# Mutating an antibody Fv against an OmpR/PhoB-type domain

The target was an OmpR/PhoB-type domain-containing protein from Nitrobacteraceae.

Target sequence: MSVDLLLPNEWAVRGAQRDVVAAFLDAPGGALSYPDLAALICPTAKPKSQIVIARRHVRELRAKLGHLGVAIHARWGEGYEMPAASREIIRDAIEKRLAA

Starting Fv, numbered sequentially along each chain: VH: EVQLEESGGGLVTPGGSLRLSCAASGYTFSKYHMSWVRQTPEKRLEWVAFIISGDDFTSYPDTVKGRFTISRDDAKNTLYLQMSSLQSEDTAMYYCTRHEGHSIAYWGRGTTLTVSS VL: QAVVTQESALTTSPGETVTLTCRSSTGAVTERHYANWVQEKPDHLFTGLIGAKNKRFAGVPVRFSGSLIGGKAALTITGAQTEDEAIYFCALRYYTRWVFGGGTKLTVL

A model of the two together, with the target as the first chain:
């Protein structure tokens, strides 16, 4: 299941990374577990691989989005959380593109 | 006056293909996002395709993704819906709609697709 | 996937005020859902009434108004008329996707 987000092209968030952003926006409290993140990219990933996959994608998203003020926080032993303020930055950008 | 006129509906057998067209007039076609919305025999409305102006972005619900393709020809003021691998649940009246920002402002009169053996 | 829920049927009388509601399965309806209201009359005639931010479309009678009330989108008809007998759908936007409610059949007796 993929979610089509109309993110600014200059953010270079594509493919599975776009699905991860969408999942953070839709998740209660902006929180995604390691299995949640791994399922978006590699649904058959073993538990050990799930953490590695999640860390890789979050690192890449931080690199692409950090300069915009978008943060993604580690939730020790559980996964990651995108704060509400960060989610609003992304939502505002999407809405500007859709308002045209 | 904004006018949207759909055409191309008909009777097809399961697995068949069909292209719907929507002729638009009364406004600058290229400036506006557009969608296709269908009404099933059970009277439910379902959004089935969205296309933005000025870019090649399109979006579909999972029920039709991979089978339906929305497109537009801004020079001809025409919106299209190419449908393939049609199934009985695709039977519906199909409406062309014009967006105005985040609003679904105008609706056509619809064209009927029946998918039956 | 999001489900949008409306009353299946409501009955009112000419001159009365009636309010139709639109609820999202994902939580409260907010301004980011850009609730739209559309009227269906016989022979599949669909007319947009209310768009994003509760803006009434040109030519729509002022008795129709949109609002957000109690975490739902609402369409209020102030002083209902017999020609308002119709089916009313709401649509909520989830990013690039739209989800329609099941429609409310309004009877005006």
């Amino acid at each position: 299941m993929s979610v089509d987000l109309l993110l600014p092209n200059e953010w270079a968030v594509r493919g599975a990374q776009r699905d991860v952003v969408a999942a953070f926006l839709d998740a209660p409290g902006g929180a995604l577990s390691y299995p949640d993140l791994a399922a978006l990219i590699c649904p058959t990933a073993k538990p050990k691989s799930q953490i590695v996959i999640a860390r890789r994608h979050v690192r890449e998203l931080r690199a692409k989005l950090g300069h915009l003020g978008v943060a993604i926080h580690a939730r020790w032993g559980e996964g990651y959380e995108m704060p509400a303020a960060s989610r609003e930055i992304i939502r505002d950008a999407i809405e500007k593109r859709l308002a045209a | 006056e904004v006018q949207l006129e759909e055409s191309g509906g008909g009777l097809v057998t399961p697995g068949g293909s069909l292209r719907l067209s929507c002729a638009a007039s009364g406004y600058t076609f290229s400036k506006y996002h557009m969608s296709w919305v269908r009404q099933t025999p059970e009277k439910r409305l379902e959004w089935v395709a969205f296309i933005i102006s000025g870019d090649d972005f399109t979006s579909y619900p999972d029920t039709v993704k991979g089978r339906f393709t929305i497109s537009r020809d801004d020079a001809k003021n025409t919106l299209y819906l190419q449908m393939s691998s049609l199934q009985s649940e695709d039977t519906a009246m199909y409406y062309c709609t014009r967006h105005e920002g985040h609003s679904i402002a105008y609706w056509g009169r619809g064209t009927t697709l029946t998918v039956s053996s | 996937q999001a489900v949008v829920t409306q009353e299946s049927a409501l009955t009112t009388s000419p001159g009365e005020t009636v309010t139709l509601t639109c609820r999202s399965s994902t939580g409260a309806v907010t301004e980011r859902h850009y609730a739209n209201w559309v009227q269906e009359k016989p022979d599949h005639l669909f007319t947009g009434l209310i768009g994003a931010k509760n803006k009434r479309f040109a030519g729509v009678p002022v008795r129709f108004s949109g609002s957000l009330i109690g975490g739902k989108a609402a369409l209020t008809i102030t002083g209902a008329q017999t020609e308002d007998e119709a089916i009313y759908f709401c649509a909520l936007r989830y990013y690039t996707r739209w989800v329609f409610g099941g429609g409310t059949k309004l009877t005006v007796l």

All structures and binding effects here are model predictions, and experiments might show otherwise.

## Design 1

The first design changed heavy glycine 101 to valine and light arginine 32 to tyrosine. Predicted affinity worsened relative to the template, the best design so far, which here was the starting Fv.

Light Arg32, in CDR-L1, had formed salt bridges with the target's Glu88, Asp92 and Glu95, which neutral tyrosine cannot do. Heavy Gly101, in CDR-H3, had only grazed target Leu98 and Ala99. The variant could not be placed reliably, and either mutation might have been responsible.

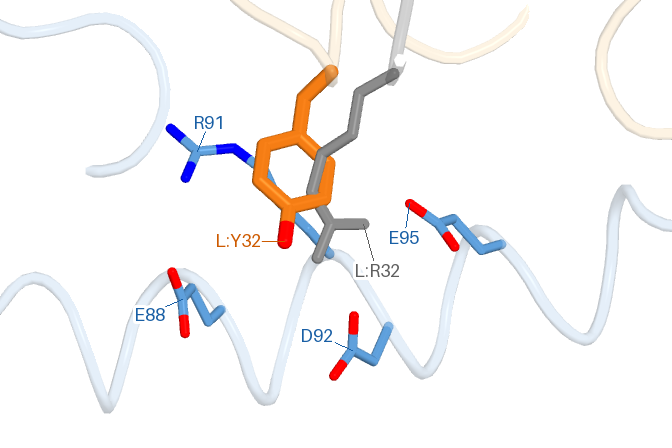
Light arginine 32 to tyrosine near target Glu88, Arg91, Asp92 and Glu95, with the old side chain gray, the new one orange and the target's residues blue. Here and below, any dashes link polar atoms that lie close in one sampled model; the text follows the consensus of the predictions, so the two can differ.

## Design 2

Light tyrosine 95 to phenylalanine was a predicted loss for binding.

This CDR-L3 ring had rested against target Leu5 and Leu25. The mutation removed only a hydroxyl, yet the binding mode became uncertain. The old contacts did not explain why.

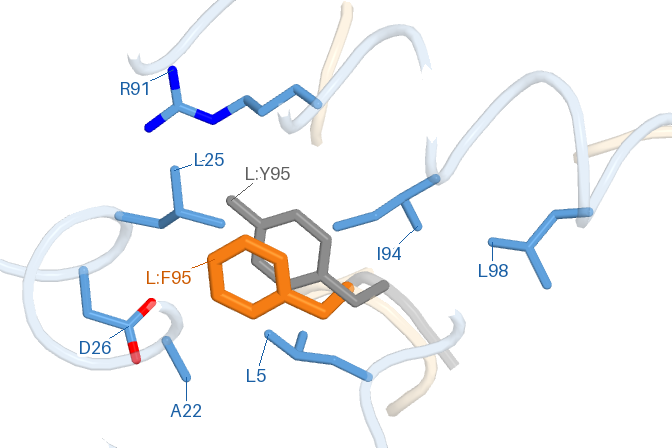
Light tyrosine 95 to phenylalanine, with target Leu5, Leu25, Ile94 and Leu98.

## Design 3

With light arginine 32 to tyrosine alone, binding was expected to be weaker than the template's.

Again no dependable complex emerged. This mutation was therefore harmful by itself, probably because tyrosine replaced the arginine's pairing with an acidic helix face and offered little in return.

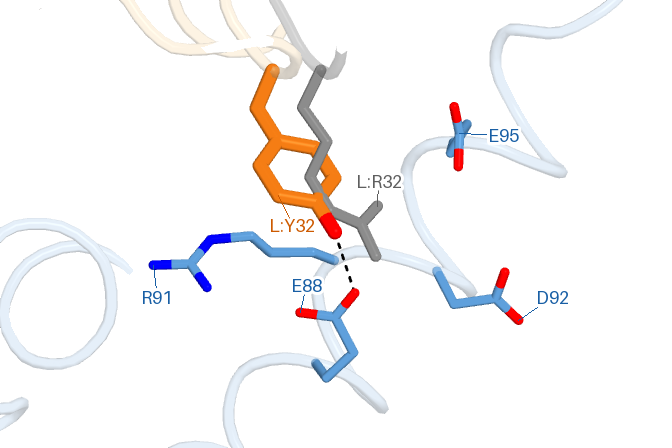
Light arginine 32 to tyrosine, with target Glu88, Asp92 and Glu95.

## Design 4

Heavy isoleucine 52 to tyrosine was combined with light arginine 32 to tyrosine. Against the template, modelled binding was far weaker.

Heavy Ile52, in CDR-H2, had lain against target Leu6. The variant's placement was unreliable, but its larger decline than design 3 suggested that the bulkier ring at heavy 52 added to the cost of losing the salt bridges.

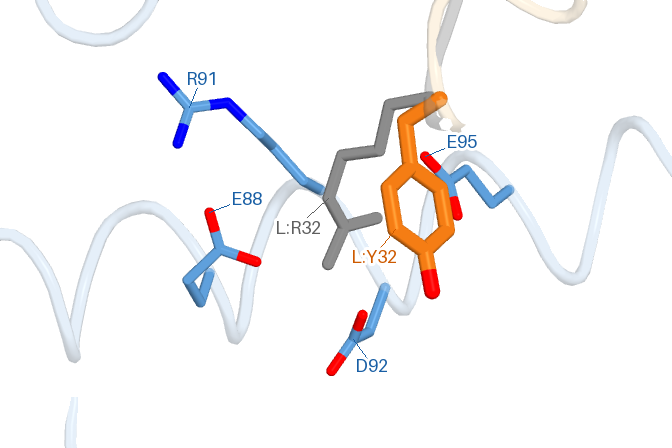
Light arginine 32 to tyrosine, laid onto the earlier design's pose, with target Glu88, Asp92 and Glu95.

## Design 5

In silico, heavy serine 53 to phenylalanine left affinity on par with the template's.

The CDR-H2 serine had made no lasting contact. Phenylalanine reached Ala100, the last residue of the target sequence, but this small nonpolar contact brought no clear benefit and was not carried forward.

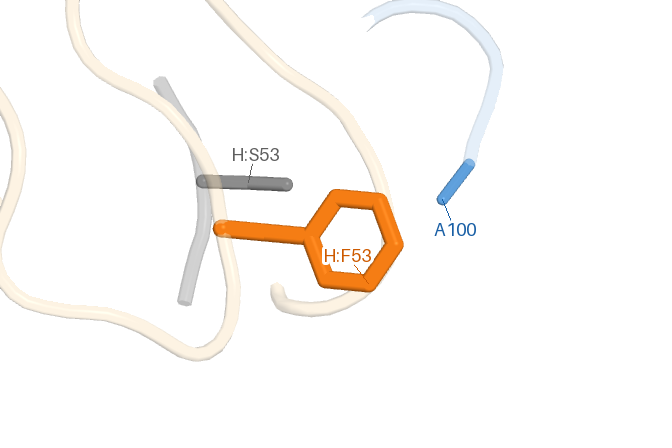
Heavy serine 53 to phenylalanine, with target Ala100.

## Design 6

This design changed light threonine 96 to serine. Predicted affinity was maintained.

Both residues hydrogen-bonded from CDR-L3 to the backbone of target Asp4. Serine retained the hydroxyl, and threonine's methyl group appeared dispensable. The template stayed unchanged.

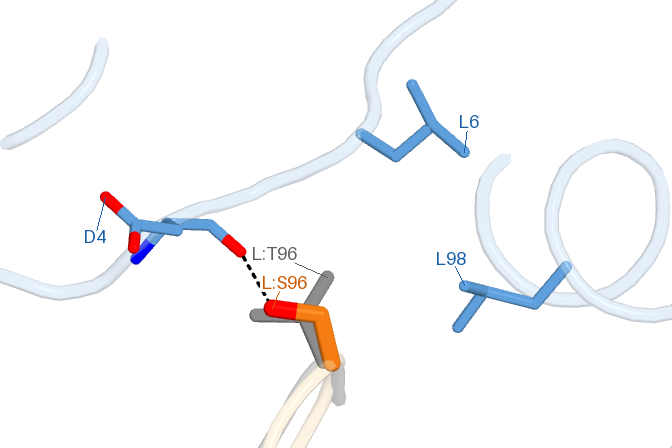
Light threonine 96 to serine, with target Asp4, Leu6 and Leu98.

## Design 7

Heavy histidine 102 to leucine, together with light threonine 96 to valine, was a computed loss for binding.

Heavy His102, in CDR-H3, had hydrogen-bonded to the backbone of target Glu95 and pressed against Glu95, Leu98 and Ala99. Light Thr96 had bonded to the target's Asp4 backbone. Neither replacement side chain can form hydrogen bonds, a plausible cause, but no trustworthy structure emerged and their effects could not be separated.

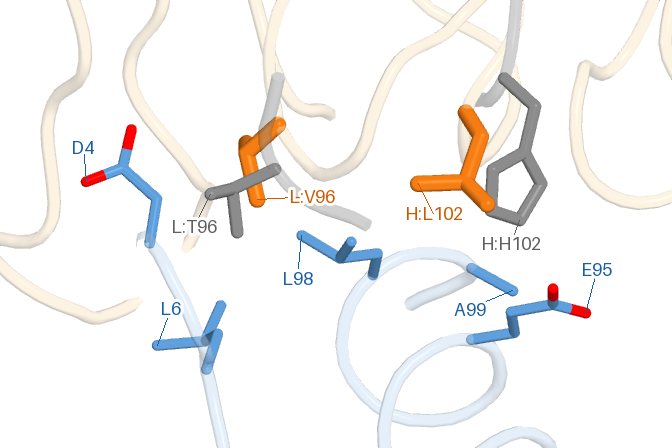
Heavy histidine 102 to leucine and light threonine 96 to valine, with target Asp4, Glu95, Leu98 and Ala99.

## Design 8

For heavy glycine 101 to arginine with light arginine 32 to serine, binding was expected to be weaker than the template's.

Serine is too short and lacks the charge to replace light Arg32 at the target's acidic patch. The new heavy arginine, near target Leu98 and Ala99, evidently did not compensate, although the uncertain complex left its role unknown.

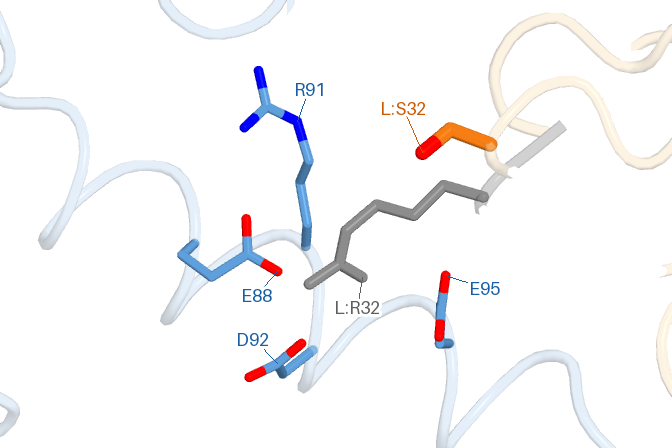
Light arginine 32 to serine, with target Glu88, Asp92 and Glu95.

## Design 9

Light tyrosine 94 to arginine gave stronger modelled binding than the template.

The CDR-L3 tyrosine had made no steady contact, whereas the long, positive arginine formed a salt bridge with target Asp26. Elsewhere, heavy Ser59 gained a hydrogen bond to target Asp4. Pairing an idle position with a nearby charge probably explained the gain, and this design became the template.

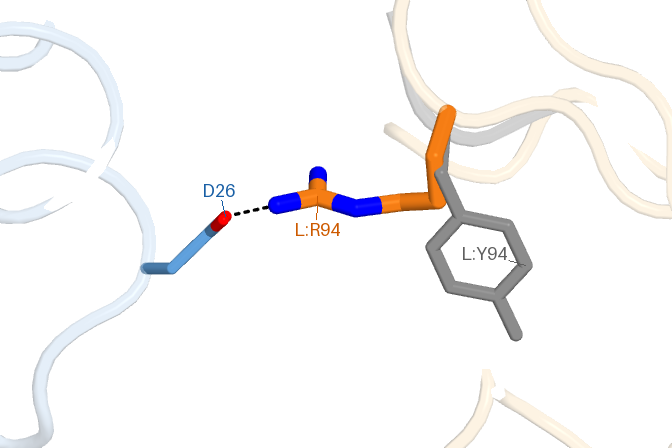
Light tyrosine 94 to arginine, with target Asp26.

## Design 10

In silico, heavy histidine 33 to phenylalanine with light tyrosine 95 to phenylalanine improved affinity over the template.

Heavy Phe33, in CDR-H1, gave up histidine's hydrogen bonds to the backbone of target Arg97 and Leu98 but stayed against Leu98 and Ala100. Light Phe95 kept tyrosine's contacts with target Leu5, Leu25 and Ile94. Heavy Asp55 gained a hydrogen bond to target Asn9, while light Arg32 lost its packing against target Glu95.

Less polar rings may have suited these greasy surfaces. However, light Phe95 alone had fared worse in design 2, on a different template, so neither mutation could take the credit. Both were carried forward.

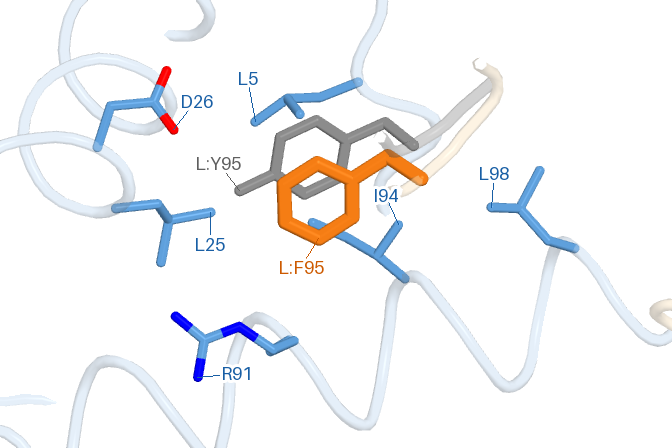
Light tyrosine 95 to phenylalanine, with target Leu5, Leu25 and Ile94.

## Design 11

This design changed light arginine 32 to histidine. Predicted affinity worsened greatly.

Histidine touched and hydrogen-bonded to target Glu95, but the salt bridges with Glu88, Asp92 and Glu95 disappeared, as did the bond from heavy Asp55 to target Asn9. Shorter and mostly uncharged, histidine seemed a poor substitute in this setting.

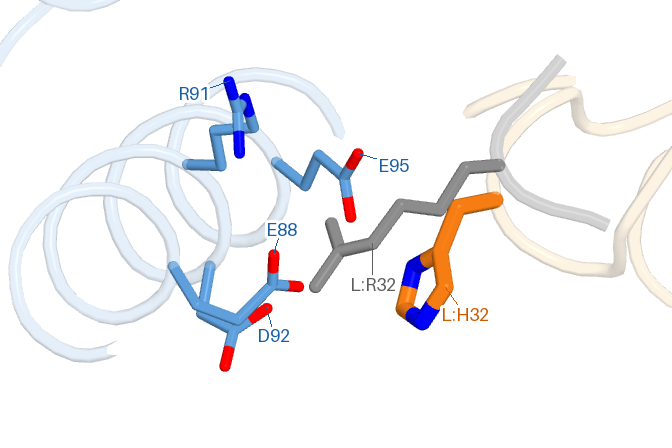
Light arginine 32 to histidine, with target Glu88, Asp92 and Glu95.

## Design 12

Heavy serine 53 to phenylalanine, on the current template, was a predicted gain for binding.

Serine had again lacked a stable contact, and the ring only brushed target Ala100, too little to explain the result. The mutation had been neutral in design 5, so its value apparently depended on the intervening changes. This design became the template.

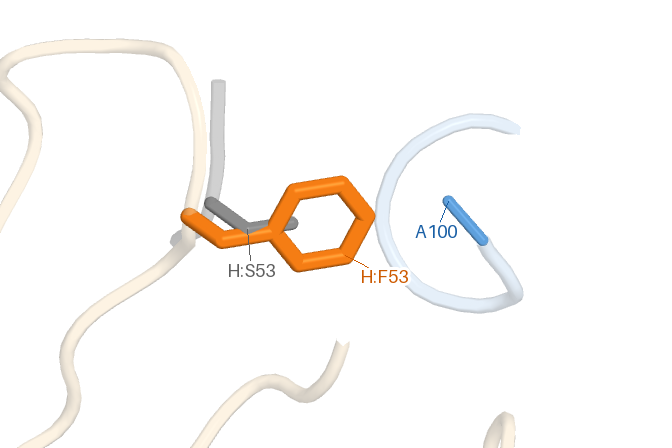
Heavy serine 53 to phenylalanine, with target Ala100.

## Design 13

With light arginine 32 to histidine on this template, binding was expected to be far weaker.

As in design 11, the salt bridges gave way to a hydrogen bond and packing at target Glu95. This time heavy Ser59 lost its bond to target Asp4, suggesting that the disturbance spread beyond the mutated loop.

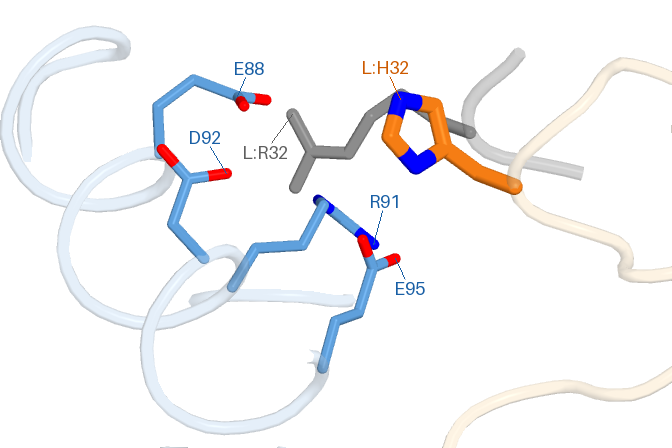
Light arginine 32 to histidine, with target Glu88, Arg91, Asp92 and Glu95.

## Design 14

Heavy glycine 101 to serine was combined with light phenylalanine 95 to tryptophan. Against the template, modelled binding was weaker.

Heavy Ser101 added a backbone-to-backbone hydrogen bond with target Ala99, and light Trp95 kept the contacts with target Leu5, Leu25, Arg91 and Ile94. Heavy Phe53 also settled against target Ala100, and light Arg32 against target Glu95. These added contacts did not account for the decline, which could have come from either mutation.

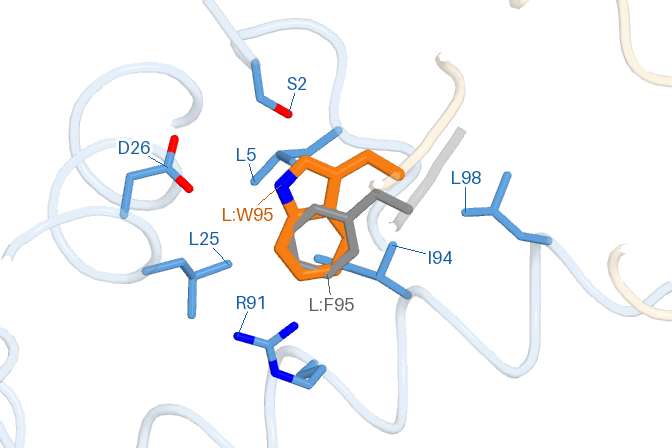
Light phenylalanine 95 to tryptophan, with target Leu5, Leu25, Arg91 and Ile94.

## Design 15

In silico, heavy phenylalanine 33 to leucine sharply lowered affinity relative to the template.

Leucine still touched target Leu98 and Ala100, but other contacts vanished: heavy Asp55 with target Asn9, heavy Phe57 with target Leu5, and heavy His102 with target Ala99. A flat ring, whether histidine or phenylalanine, may have supported the neighboring loops better than a branched chain.

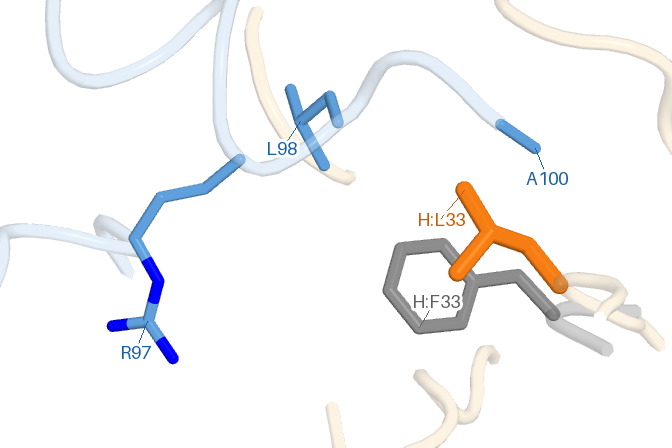
Heavy phenylalanine 33 to leucine, with target Arg97, Leu98 and Ala100.

## Design 16

This design changed light arginine 32 to histidine and light tyrosine 34 to phenylalanine. Predicted affinity was maintained.

The salt bridges were lost again, but light His32 now touched and hydrogen-bonded to target Arg91 as well as Glu95. Light Phe34 stayed against target Glu95 without tyrosine's hydrogen bond, and a close approach between like charges, light Arg94 and target Arg91, disappeared.

Comparison with design 13 showed that light Phe34 offset the histidine's penalty, perhaps by allowing this rearrangement. The template was nevertheless retained.

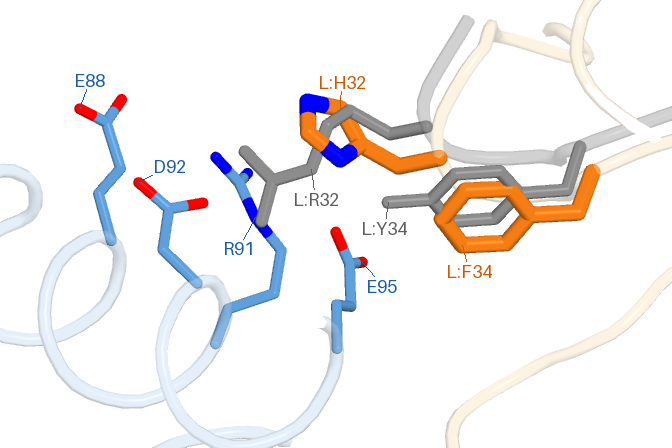
Light arginine 32 to histidine and light tyrosine 34 to phenylalanine, with target Arg91 and Glu95.

## Design 17

Light threonine 96 to tyrosine was a large predicted loss for binding.

In this template the threonine only skimmed target Asp4 and Leu98, and the variant had no well-defined binding mode. Since serine had been tolerated, the large ring probably lacked room.

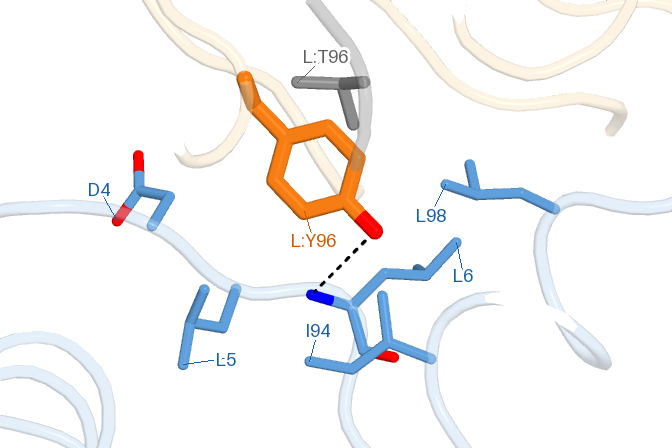
Light threonine 96 to tyrosine, with target Asp4, Leu5, Leu6 and Leu98.

## The final design

Design 12 was the best overall, with a confidently modelled interface and far stronger predicted binding than the starting Fv. It carried heavy histidine 33 to phenylalanine, heavy serine 53 to phenylalanine, light tyrosine 94 to arginine and light tyrosine 95 to phenylalanine.

Final sequence: VH: EVQLEESGGGLVTPGGSLRLSCAASGYTFSKYFMSWVRQTPEKRLEWVAFIIFGDDFTSYPDTVKGRFTISRDDAKNTLYLQMSSLQSEDTAMYYCTRHEGHSIAYWGRGTTLTVSS VL: QAVVTQESALTTSPGETVTLTCRSSTGAVTERHYANWVQEKPDHLFTGLIGAKNKRFAGVPVRFSGSLIGGKAALTITGAQTEDEAIYFCALRRFTRWVFGGGTKLTVL

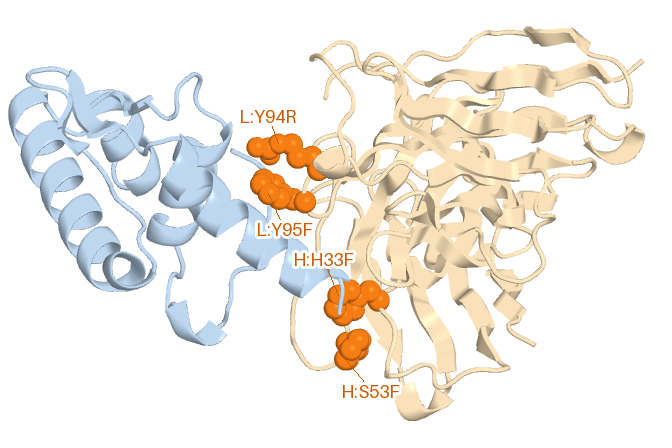
The whole final complex, with the target pale blue, the binder pale orange and side chains that differ from the start as orange spheres.

## What the predictions favored

The predictions favored positive side chains facing the target's acidic residues: light Arg32 against Glu88, Asp92 and Glu95, and light Arg94 against Asp26. They also favored aromatic rings on its nonpolar surfaces, with heavy Phe33 on Leu98 and Ala100, and light Phe95 among Leu5, Leu25 and Ile94. The value of light Phe95 and of the peripheral heavy Phe53 depended on the other mutations present.

Heavy Phe50, Ile52 and Phe57 supplied further packing on target Leu98 and the Asp4 to Leu6 loop. Polar support came from heavy Asp55 at target Asn9 and Arg97, heavy Ser59 and Lys65 at target Asp4, and heavy His102 and light Tyr34 at target Glu95. None of these was mutated alone.

The predictions argued against leucine at heavy 33 and against bulk at light 96, where threonine or serine sufficed, and probably at heavy 52. Replacing light Arg32 was tolerated only with histidine accompanied by light Phe34. Every design that altered heavy Gly101 fared worse, though always alongside another mutation.